# Antibody Fv design against ribosomal protein uL14

The target is large ribosomal subunit protein uL14 from Elusimicrobium minutum.

Target sequence (residues unprefixed): MIQLRSIINVADNSGARKVQCFKVRGGHHRDIATLGDVIMCSVRDAIPTSSIKKGDVVRAVVVRVAREKRRKDGSYIRFDENAVCIINENGEPKGTRVFGPIARELRDKNFLKIISLAPEVI

Starting Fv (heavy H: and light L:, each numbered sequentially): VH: QVQLVQSGAEVKKPGASVKVSCKASGYIFRLYNMHWVRQAPGQGLEWMGRIYPSNGDTKYAPRLQDRVTMTRDTSTSTVYMELSSLRSEDTAVYYCARYETLDQRDFYWGQGTTVTVSS VL: DVVMTQSPLSLPVTLGQPASISCKSSQSLILADGTITLNWFQQRPGQSPRRLIYEVSNRDSGVPDRFSGSGSGTDFTLKISRVEAEDVGVYYCMQGLDGRLTFGQGTRLEIK

Backbone model:
């Protein structure tokens, strides 16, 4: 579960390292984001030579959550962190690599390019 | 509530330039693309371009890219569209519009600005 | 560039009868999250355009339920189940890939 103002790690090589969520897209008055949700973020930390700079507003998709989420088969999933990938206006990843595992819920949300870039889908 | 308030009507001669403003309120200005769309009398809707206010990034329609410039002032939450080398064919109502491809639920028009190009 | 092609361009309809407007895109409008960037607008005579439908089939607030949208990645339809006098005007489809909007040519709906 990612709340407004949460600071979140970036799990790709886009150049952003940490972002802060300030808006959850896809509904009225949403203030909580979960796996596969699109959020608006400000960049809090970035690689110094990156085209993405601190203070930039970026779009991101949630790929990992630290809080347990129950799946339809009764199993639970959680990661050791909250993480996002940076996306463009069409929802495509800006980076060319995804670091670490990502939730298979992204396949259900049609983030197939991000799935293909991840080393592991769980 | 979201409002987009445009500058008033303009009358221009061929060869001049026009700069139309669009002042946004009721939302966080830098988060959302602002588009410009025009409609000549009796004609369809023509997209002119858009600006992303966070970083000033622009995309322009190929037909207009040599003549159109879009800018923004984040301190006043205002977007500007400037069209140079005006022709009679540029006579139209010009609209600003807020729209995000990944958050399609919300769409807002400005009230429109009539620009008349005549000798 | 994405080209949006509407048919018919002129649509005379008897009051109370259904109307159907087609819009075809030159490429798929499916976004990375599986949603489709297809909108329908109505422009009544002498008025600014008003959005009716977003994401193929979702009505905007205040749009009567006689308006419905359907379609897939390249072929889309706007239907009016029973045309009323107030429905006279021009209808446009619009797509938003890459943050670039393009409109269909418009379909003029008139009462016979």
């Amino acid at each position: 579960m990612i709340q407004l103002r949460s600071i979140i790690n970036v799990a790709d090589n886009s150049g952003a390292r940490k972002v802060q969520c300030f808006k959850v897209r896809g509904g009225h008055h949403r203030d909580i984001a979960t796996l596969g949700d699109v959020i608006m973020c400000s960049v809090r930390d970035a690689i110094p030579t990156s085209s993405i700079k601190k203070g930039d507003v970026v779009r991101a998709v949630v790929v990992r959550v630290a809080r347990e989420k129950r799946r339809k088969d009764g199993s639970y999933i959680r990661f050791d962190e909250n993480a996002v990938c940076i996306i463009n206006e069409n929802g495509e990843p800006k980076g060319t690599r995804v670091f670490g595992p990502i939730a298979r819920e992204l396949r259900d949300k049609n983030f197939l390019k991000i799935i293909s870039l991840a080393p592991e889908v769980i | 509530q979201v409002q987009l308030v445009q500058s008033g009507a303009e009358v221009k001669k061929p060869g001049a330039s026009v700069k139309v403003s669009c002042k946004a309120s009721g939302y966080i200005f830098r988060l959302y693309n602002m588009h410009w769309v025009r409609q000549a009398p009796g004609q369809g809707l023509e997209w002119m371009g858009r600006i992303y206010p966070s970083n000033g990034d622009t995309k322009y329609a190929p037909r207009l890219q040599d003549r159109v410039t879009m800018t923004r002032d984040t301190s006043t939450s205002t977007v500007y569209m400037e069209l140079s080398s005006l022709r009679s064919e540029d006579t139209a109502v010009y609209y600003c519009a807020r729209y995000e491809t990944l958050d399609q639920r919300d769409f807002y028009w400005g009230q429109g600005t009539t620009v008349t190009v005549s000798s | 560039d994405v080209v949006m092609t509407q048919s018919p361009l002129s649509l005379p309809v008897t009051l109370g009868q259904p109307a159907s407007i087609s819009c075809k895109s030159s490429q798929s409008l499916i976004l990375a999250d599986g949603t489709i960037t297809l909108n329908w607008f109505q422009q009544r005579p002498g008025q600014s355009p008003r959005r009716l439908i977003y994401e193929v089939s979702n009505r905007d607030s205040g749009v009567p339920d006689r308006f419905s949208g359907s379609g897939s990645g390249t072929d889309f339809t706007l239907k009016i189940s029973r045309v009323e006098a107030e429905d006279v005007g021009v209808y446009y489809c619009m797509q938003g890939l890459d943050g670039r909007l393009t409109f269909g040519q418009g379909t003029r709906l008139e009462i016979k």

All structures and binding effects here are computed estimates that still await experimental testing.

## 1. H:Tyr52Lys

H:Tyr52Lys in CDR-H2 ranks far higher than the starting design and becomes the reference, the design on which later candidates build. The tyrosine lies against target Arg59, whereas lysine forms a salt bridge with Glu89. A positive charge plausibly suits this acidic neighbour, although other new contacts, including a bridge from H:Asp106 to Lys23, may contribute.

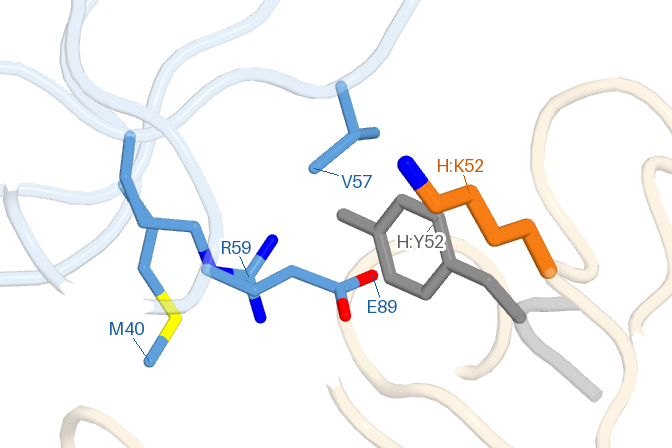
H:Tyr52Lys, with the old side chain gray, the new one orange, and target Met40, Val57, Arg59 and Glu89 blue. Each close-up shows one of several predicted models, with close polar atoms joined by dashes; the text counts only contacts that most of the models share.

## 2. L:Ala32Gly

With L:Ala32Gly in CDR-L1, the candidate ranks slightly higher and takes over as the reference. The backbone hydrogen bond to target Asn90 survives, while alanine's contacts with Gly91 and Glu92 disappear. The main chain seems to do the useful work here.

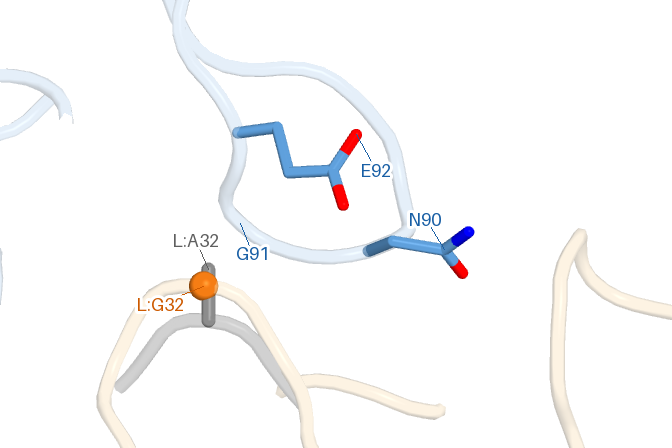
L:Ala32Gly beside target Asn90, Gly91 and Glu92.

## 3. L:Gly34Trp

L:Gly34Trp in CDR-L1 ranks lower and is dropped. Glycine only grazes target Asn110, while tryptophan rests against it and hydrogen-bonds to its backbone. These gains do not explain the result. The loop may need glycine's flexibility, or the lost packing between H:Asp103 and Arg25 may matter.

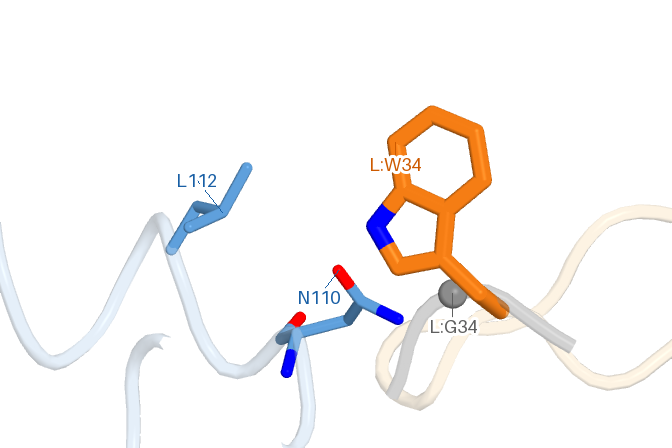
L:Gly34Trp with target Asn110 and Leu112.

## 4. H:Lys52Leu, H:Asp106Glu, L:Gly32Ala and L:Thr35Ser

Together, these substitutions rank far lower, so the reference stands. H:Leu52 cannot keep the salt bridge to target Glu89, and L:Ala32 regains its contacts with Gly91 and Glu92. The other two positions have no stable target contact on either side of this comparison. Losing the lysine is a plausible cause, but its effect is not isolated.

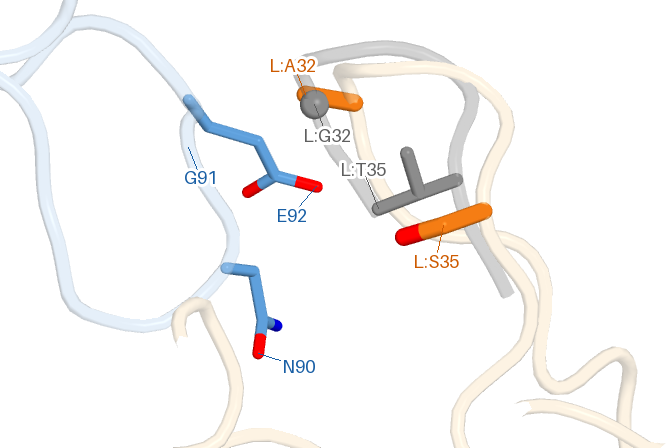
L:Gly32Ala and L:Thr35Ser with target Asn90, Gly91 and Glu92.

## 5. H:Leu31His

The CDR-H1 substitution H:Leu31His ranks slightly higher and is kept. Leucine touches target Phe22 and Lys23, whereas histidine retains only Phe22. Its ring may suit that aromatic neighbour, and a new hydrogen bond from H:Arg30 to the Gly55 backbone could also help.

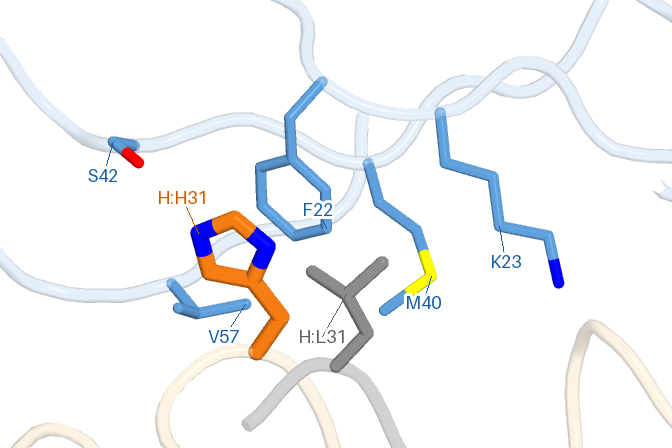
H:Leu31His near target Phe22, Lys23 and Val57.

## 6. L:Gly32Tyr

L:Gly32Tyr ranks far lower, and glycine stays. Tyrosine preserves the backbone bond to target Asn90, spreads over Gly91, Glu92, Phe111, Leu112 and Lys113, and adds hydrogen bonds. Meanwhile, H:Tyr32 loses contact with Lys23, and H:Leu102 with Ile87. Accommodating the large ring may disturb the heavy chain's fit.

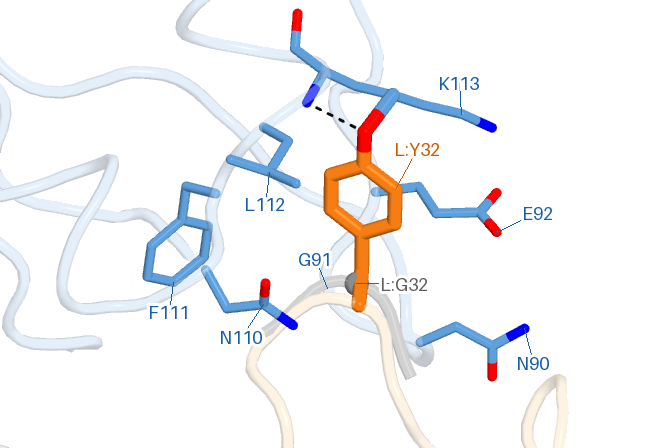
L:Gly32Tyr among target Asn90 to Glu92 and Asn110 to Lys113.

## 7. H:Tyr32Trp, H:Asn55Lys, H:Leu102Trp and H:Arg105Tyr

This candidate, altered in all three heavy-chain CDRs, ranks lower and is set aside. H:Trp32 keeps the contacts with target Lys23 and Met40, H:Lys55 turns a hydrogen bond with Asp56 into a salt bridge, and H:Tyr105 settles against Gly26 to His28. H:Trp102 gives up leucine's contacts with Ile87 and Glu89 to Gly91, reaching Val38 and Met40 instead. That shift may be costly, though no single substitution can be blamed.

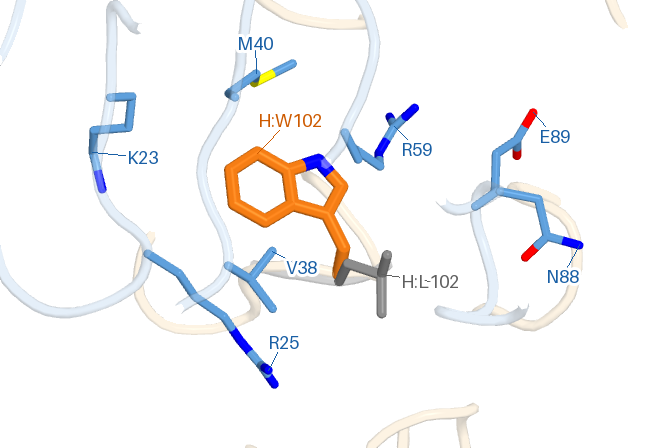
H:Leu102Trp with target Arg25, Val38, Met40, Arg59 and Glu89.

## 8. H:Arg30Phe

H:Arg30Phe in CDR-H1 ranks about level with the reference and is not adopted. A hydrogen bond to the backbone of target Gly55 gives way to nonpolar contact with Val57, apparently an even trade.

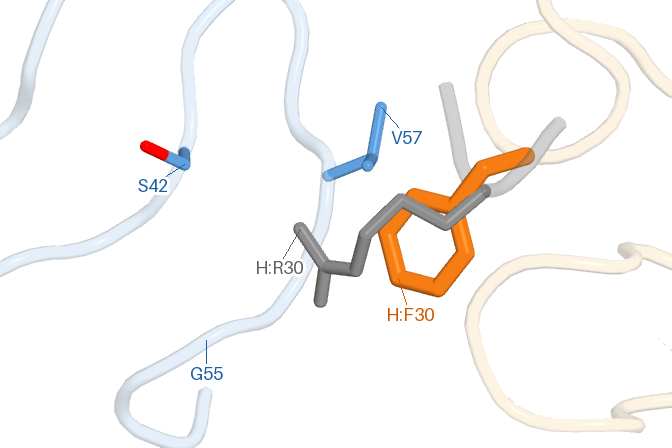
H:Arg30Phe near target Ser42, Gly55 and Val57.

## 9. H:Asn33Asp, H:Asp106Glu, L:Thr35His and L:Asp98Asn

The combination ranks higher, and all four substitutions enter the reference. In CDR-H1, H:Asp33 forms a salt bridge with target Arg59, which asparagine hardly reaches. H:Glu106 keeps a bridge to Lys23, L:His35 now brushes Arg25, and L:Asn98 preserves the hydrogen bonds to Asn90. H:Arg50 and H:Lys52 both lose their bridges to Glu89. The new charge pair may help, but this candidate alone cannot assign credit.

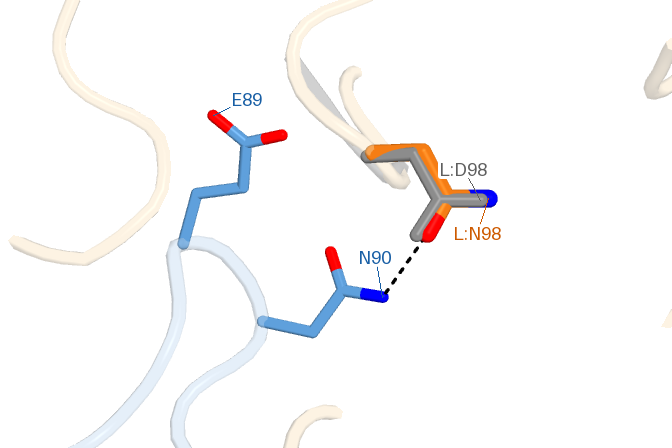
L:Asp98Asn beside target Glu89 and Asn90.

## 10. H:His31Tyr

The ranking is essentially unchanged by H:His31Tyr, so histidine remains. Either ring lies against target Phe22, suggesting that the two serve about equally well.

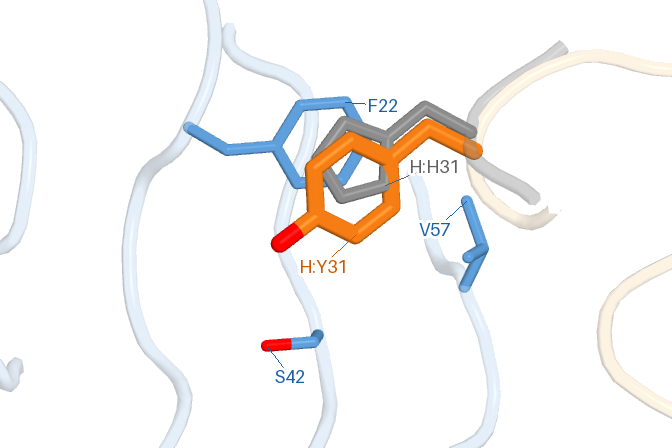
H:His31Tyr with target Phe22, Ser42 and Val57.

## 11. L:Asn98Asp

The CDR-L3 reversion L:Asn98Asp ranks about the same, leaving the reference in place. Both residues hydrogen-bond to target Asn90 through backbone and side chain. This position therefore probably contributes little to candidate 9's gain.

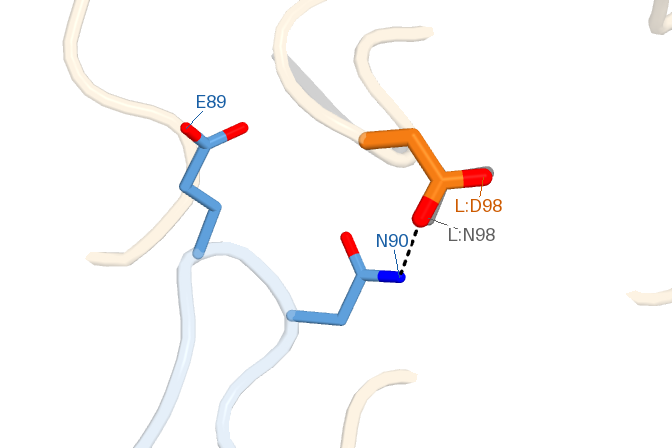
L:Asn98Asp next to target Glu89 and Asn90.

## 12. L:Asn98Arg

L:Asn98Arg ranks on a par with the reference and is not kept. Arginine loses the side-chain hydrogen bond to target Asn90 but retains the backbone one, so the side-chain bond appears dispensable.

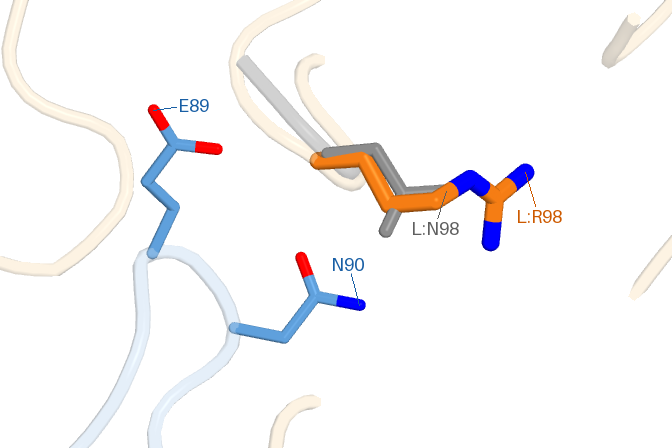
L:Asn98Arg with target Glu89 and Asn90.

## 13. H:Asp33Asn

With H:Asp33Asn, the design ranks slightly lower, and aspartate stays. The salt bridge to target Arg59 fades to a marginal contact. Because the two side chains are similar in shape, this points to a modest benefit from the charge, which may explain part of candidate 9's gain.

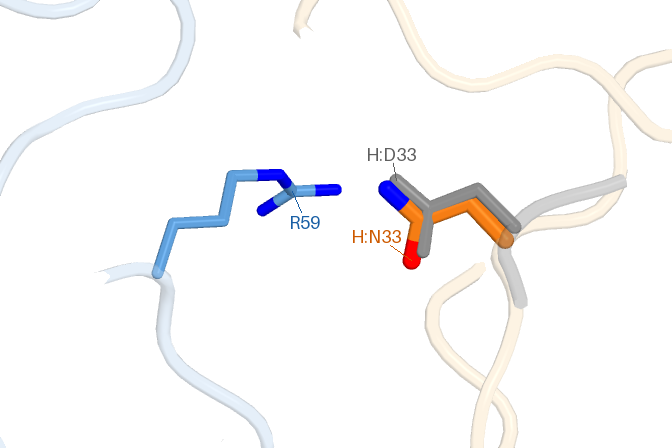
H:Asp33Asn beside target Arg59.

## 14. H:Leu102Glu

H:Leu102Glu in CDR-H3 ranks far lower and is discarded. Leucine nestles among target Arg59, Ile87, Glu89, Asn90 and Gly91, with its backbone bonded to Arg25. The glutamate variant cannot be placed reliably on the target, so its contacts are unknown. Burying a negative charge near Ile87 and Glu89 is probably unfavorable, even with Arg59 nearby.

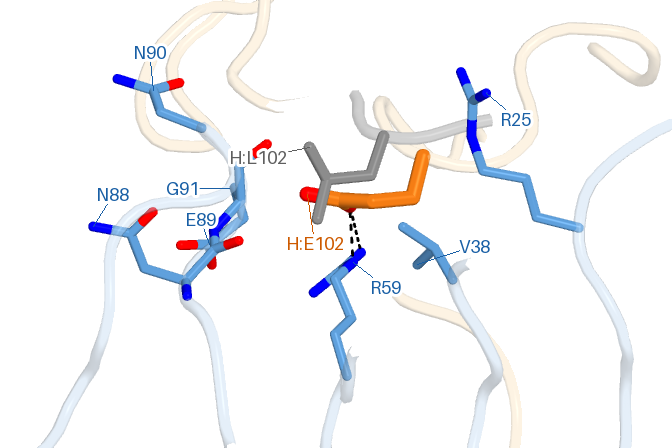
H:Leu102Glu with target Arg25, Val38, Arg59 and Asn88 to Gly91.

## 15. L:His35Phe

The candidate carrying L:His35Phe in CDR-L1 ranks lower, so histidine is retained. Phenylalanine makes fuller contact with target Arg25, which does not explain the decline. A polar ring may suit this charged spot better, and H:Arg30 also loses its bond to Gly55.

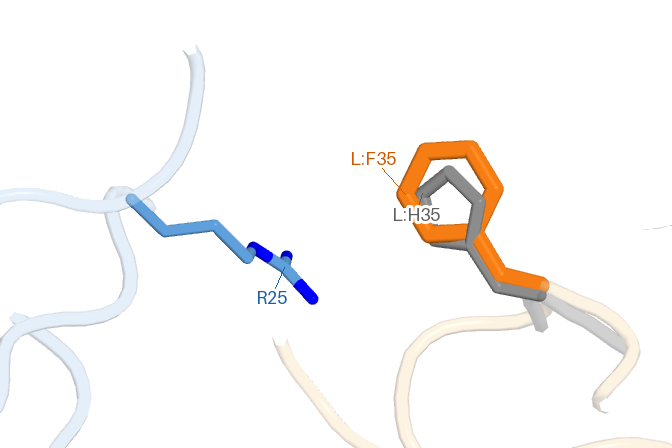
L:His35Phe next to target Arg25.

## 16. L:Asn98Ser

L:Asn98Ser ranks about even, and the reference holds. Serine makes the same kinds of backbone and side-chain hydrogen bond to target Asn90 as asparagine, consistent with a tolerant position.

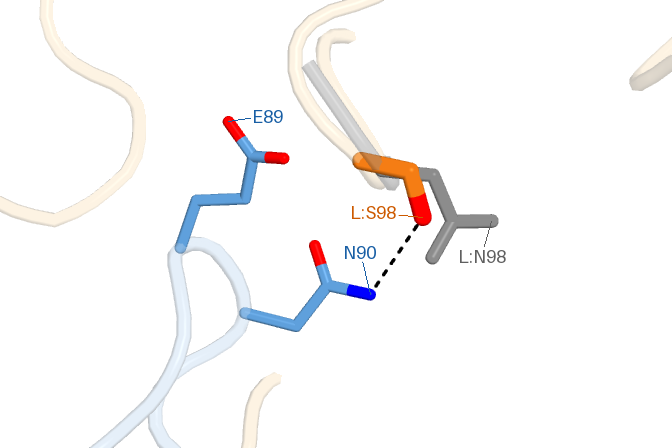
L:Asn98Ser near target Glu89 and Asn90.

## Final design

Candidate 9 is the best overall and ranks far higher than the start, with a confidently predicted interface. It carries H:Leu31His, H:Asn33Asp, H:Tyr52Lys, H:Asp106Glu, L:Ala32Gly, L:Thr35His and L:Asp98Asn.

Final Fv: VH: QVQLVQSGAEVKKPGASVKVSCKASGYIFRHYDMHWVRQAPGQGLEWMGRIKPSNGDTKYAPRLQDRVTMTRDTSTSTVYMELSSLRSEDTAVYYCARYETLDQREFYWGQGTTVTVSS VL: DVVMTQSPLSLPVTLGQPASISCKSSQSLILGDGHITLNWFQQRPGQSPRRLIYEVSNRDSGVPDRFSGSGSGTDFTLKISRVEAEDVGVYYCMQGLNGRLTFGQGTRLEIK

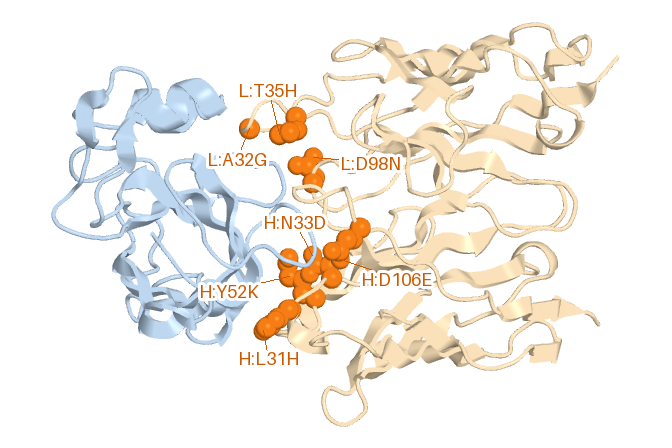
The final complex, with the target pale blue, the binder pale orange and side chains that differ from the start as orange spheres.

## What this target wants from a binder

The predictions favor a medium-sized nonpolar side chain, H:Leu102, between target Arg59 and the Ile87 to Gly91 stretch, with acidic residues facing the nearby positive charges. H:Asp33 and H:Glu100 pair with Arg59, H:Asp103 and H:Glu106 with Lys23, and L:Asp33 with Arg25. Of these acids, only H:Asp33 is tested alone.

H:Lys52 is strongly favored over tyrosine. Its bridge to Glu89 may not be the whole reason, since in the final model it sits near Arg59 while H:Lys59 pairs with Glu89. At H:31, a ring against Phe22 appears slightly preferable to leucine. The light chain holds Asn90 through backbone bonds from L:32, where glycine does best, and L:98, where asparagine, aspartate, arginine and serine rank alike.

The predictions argue against glutamate at H:102, bulky aromatics at L:32 and L:34, and phenylalanine at L:35. Each of those CDR-L1 aromatics adds local contact yet ranks lower, so extra contact alone is a poor guide to predicted binding.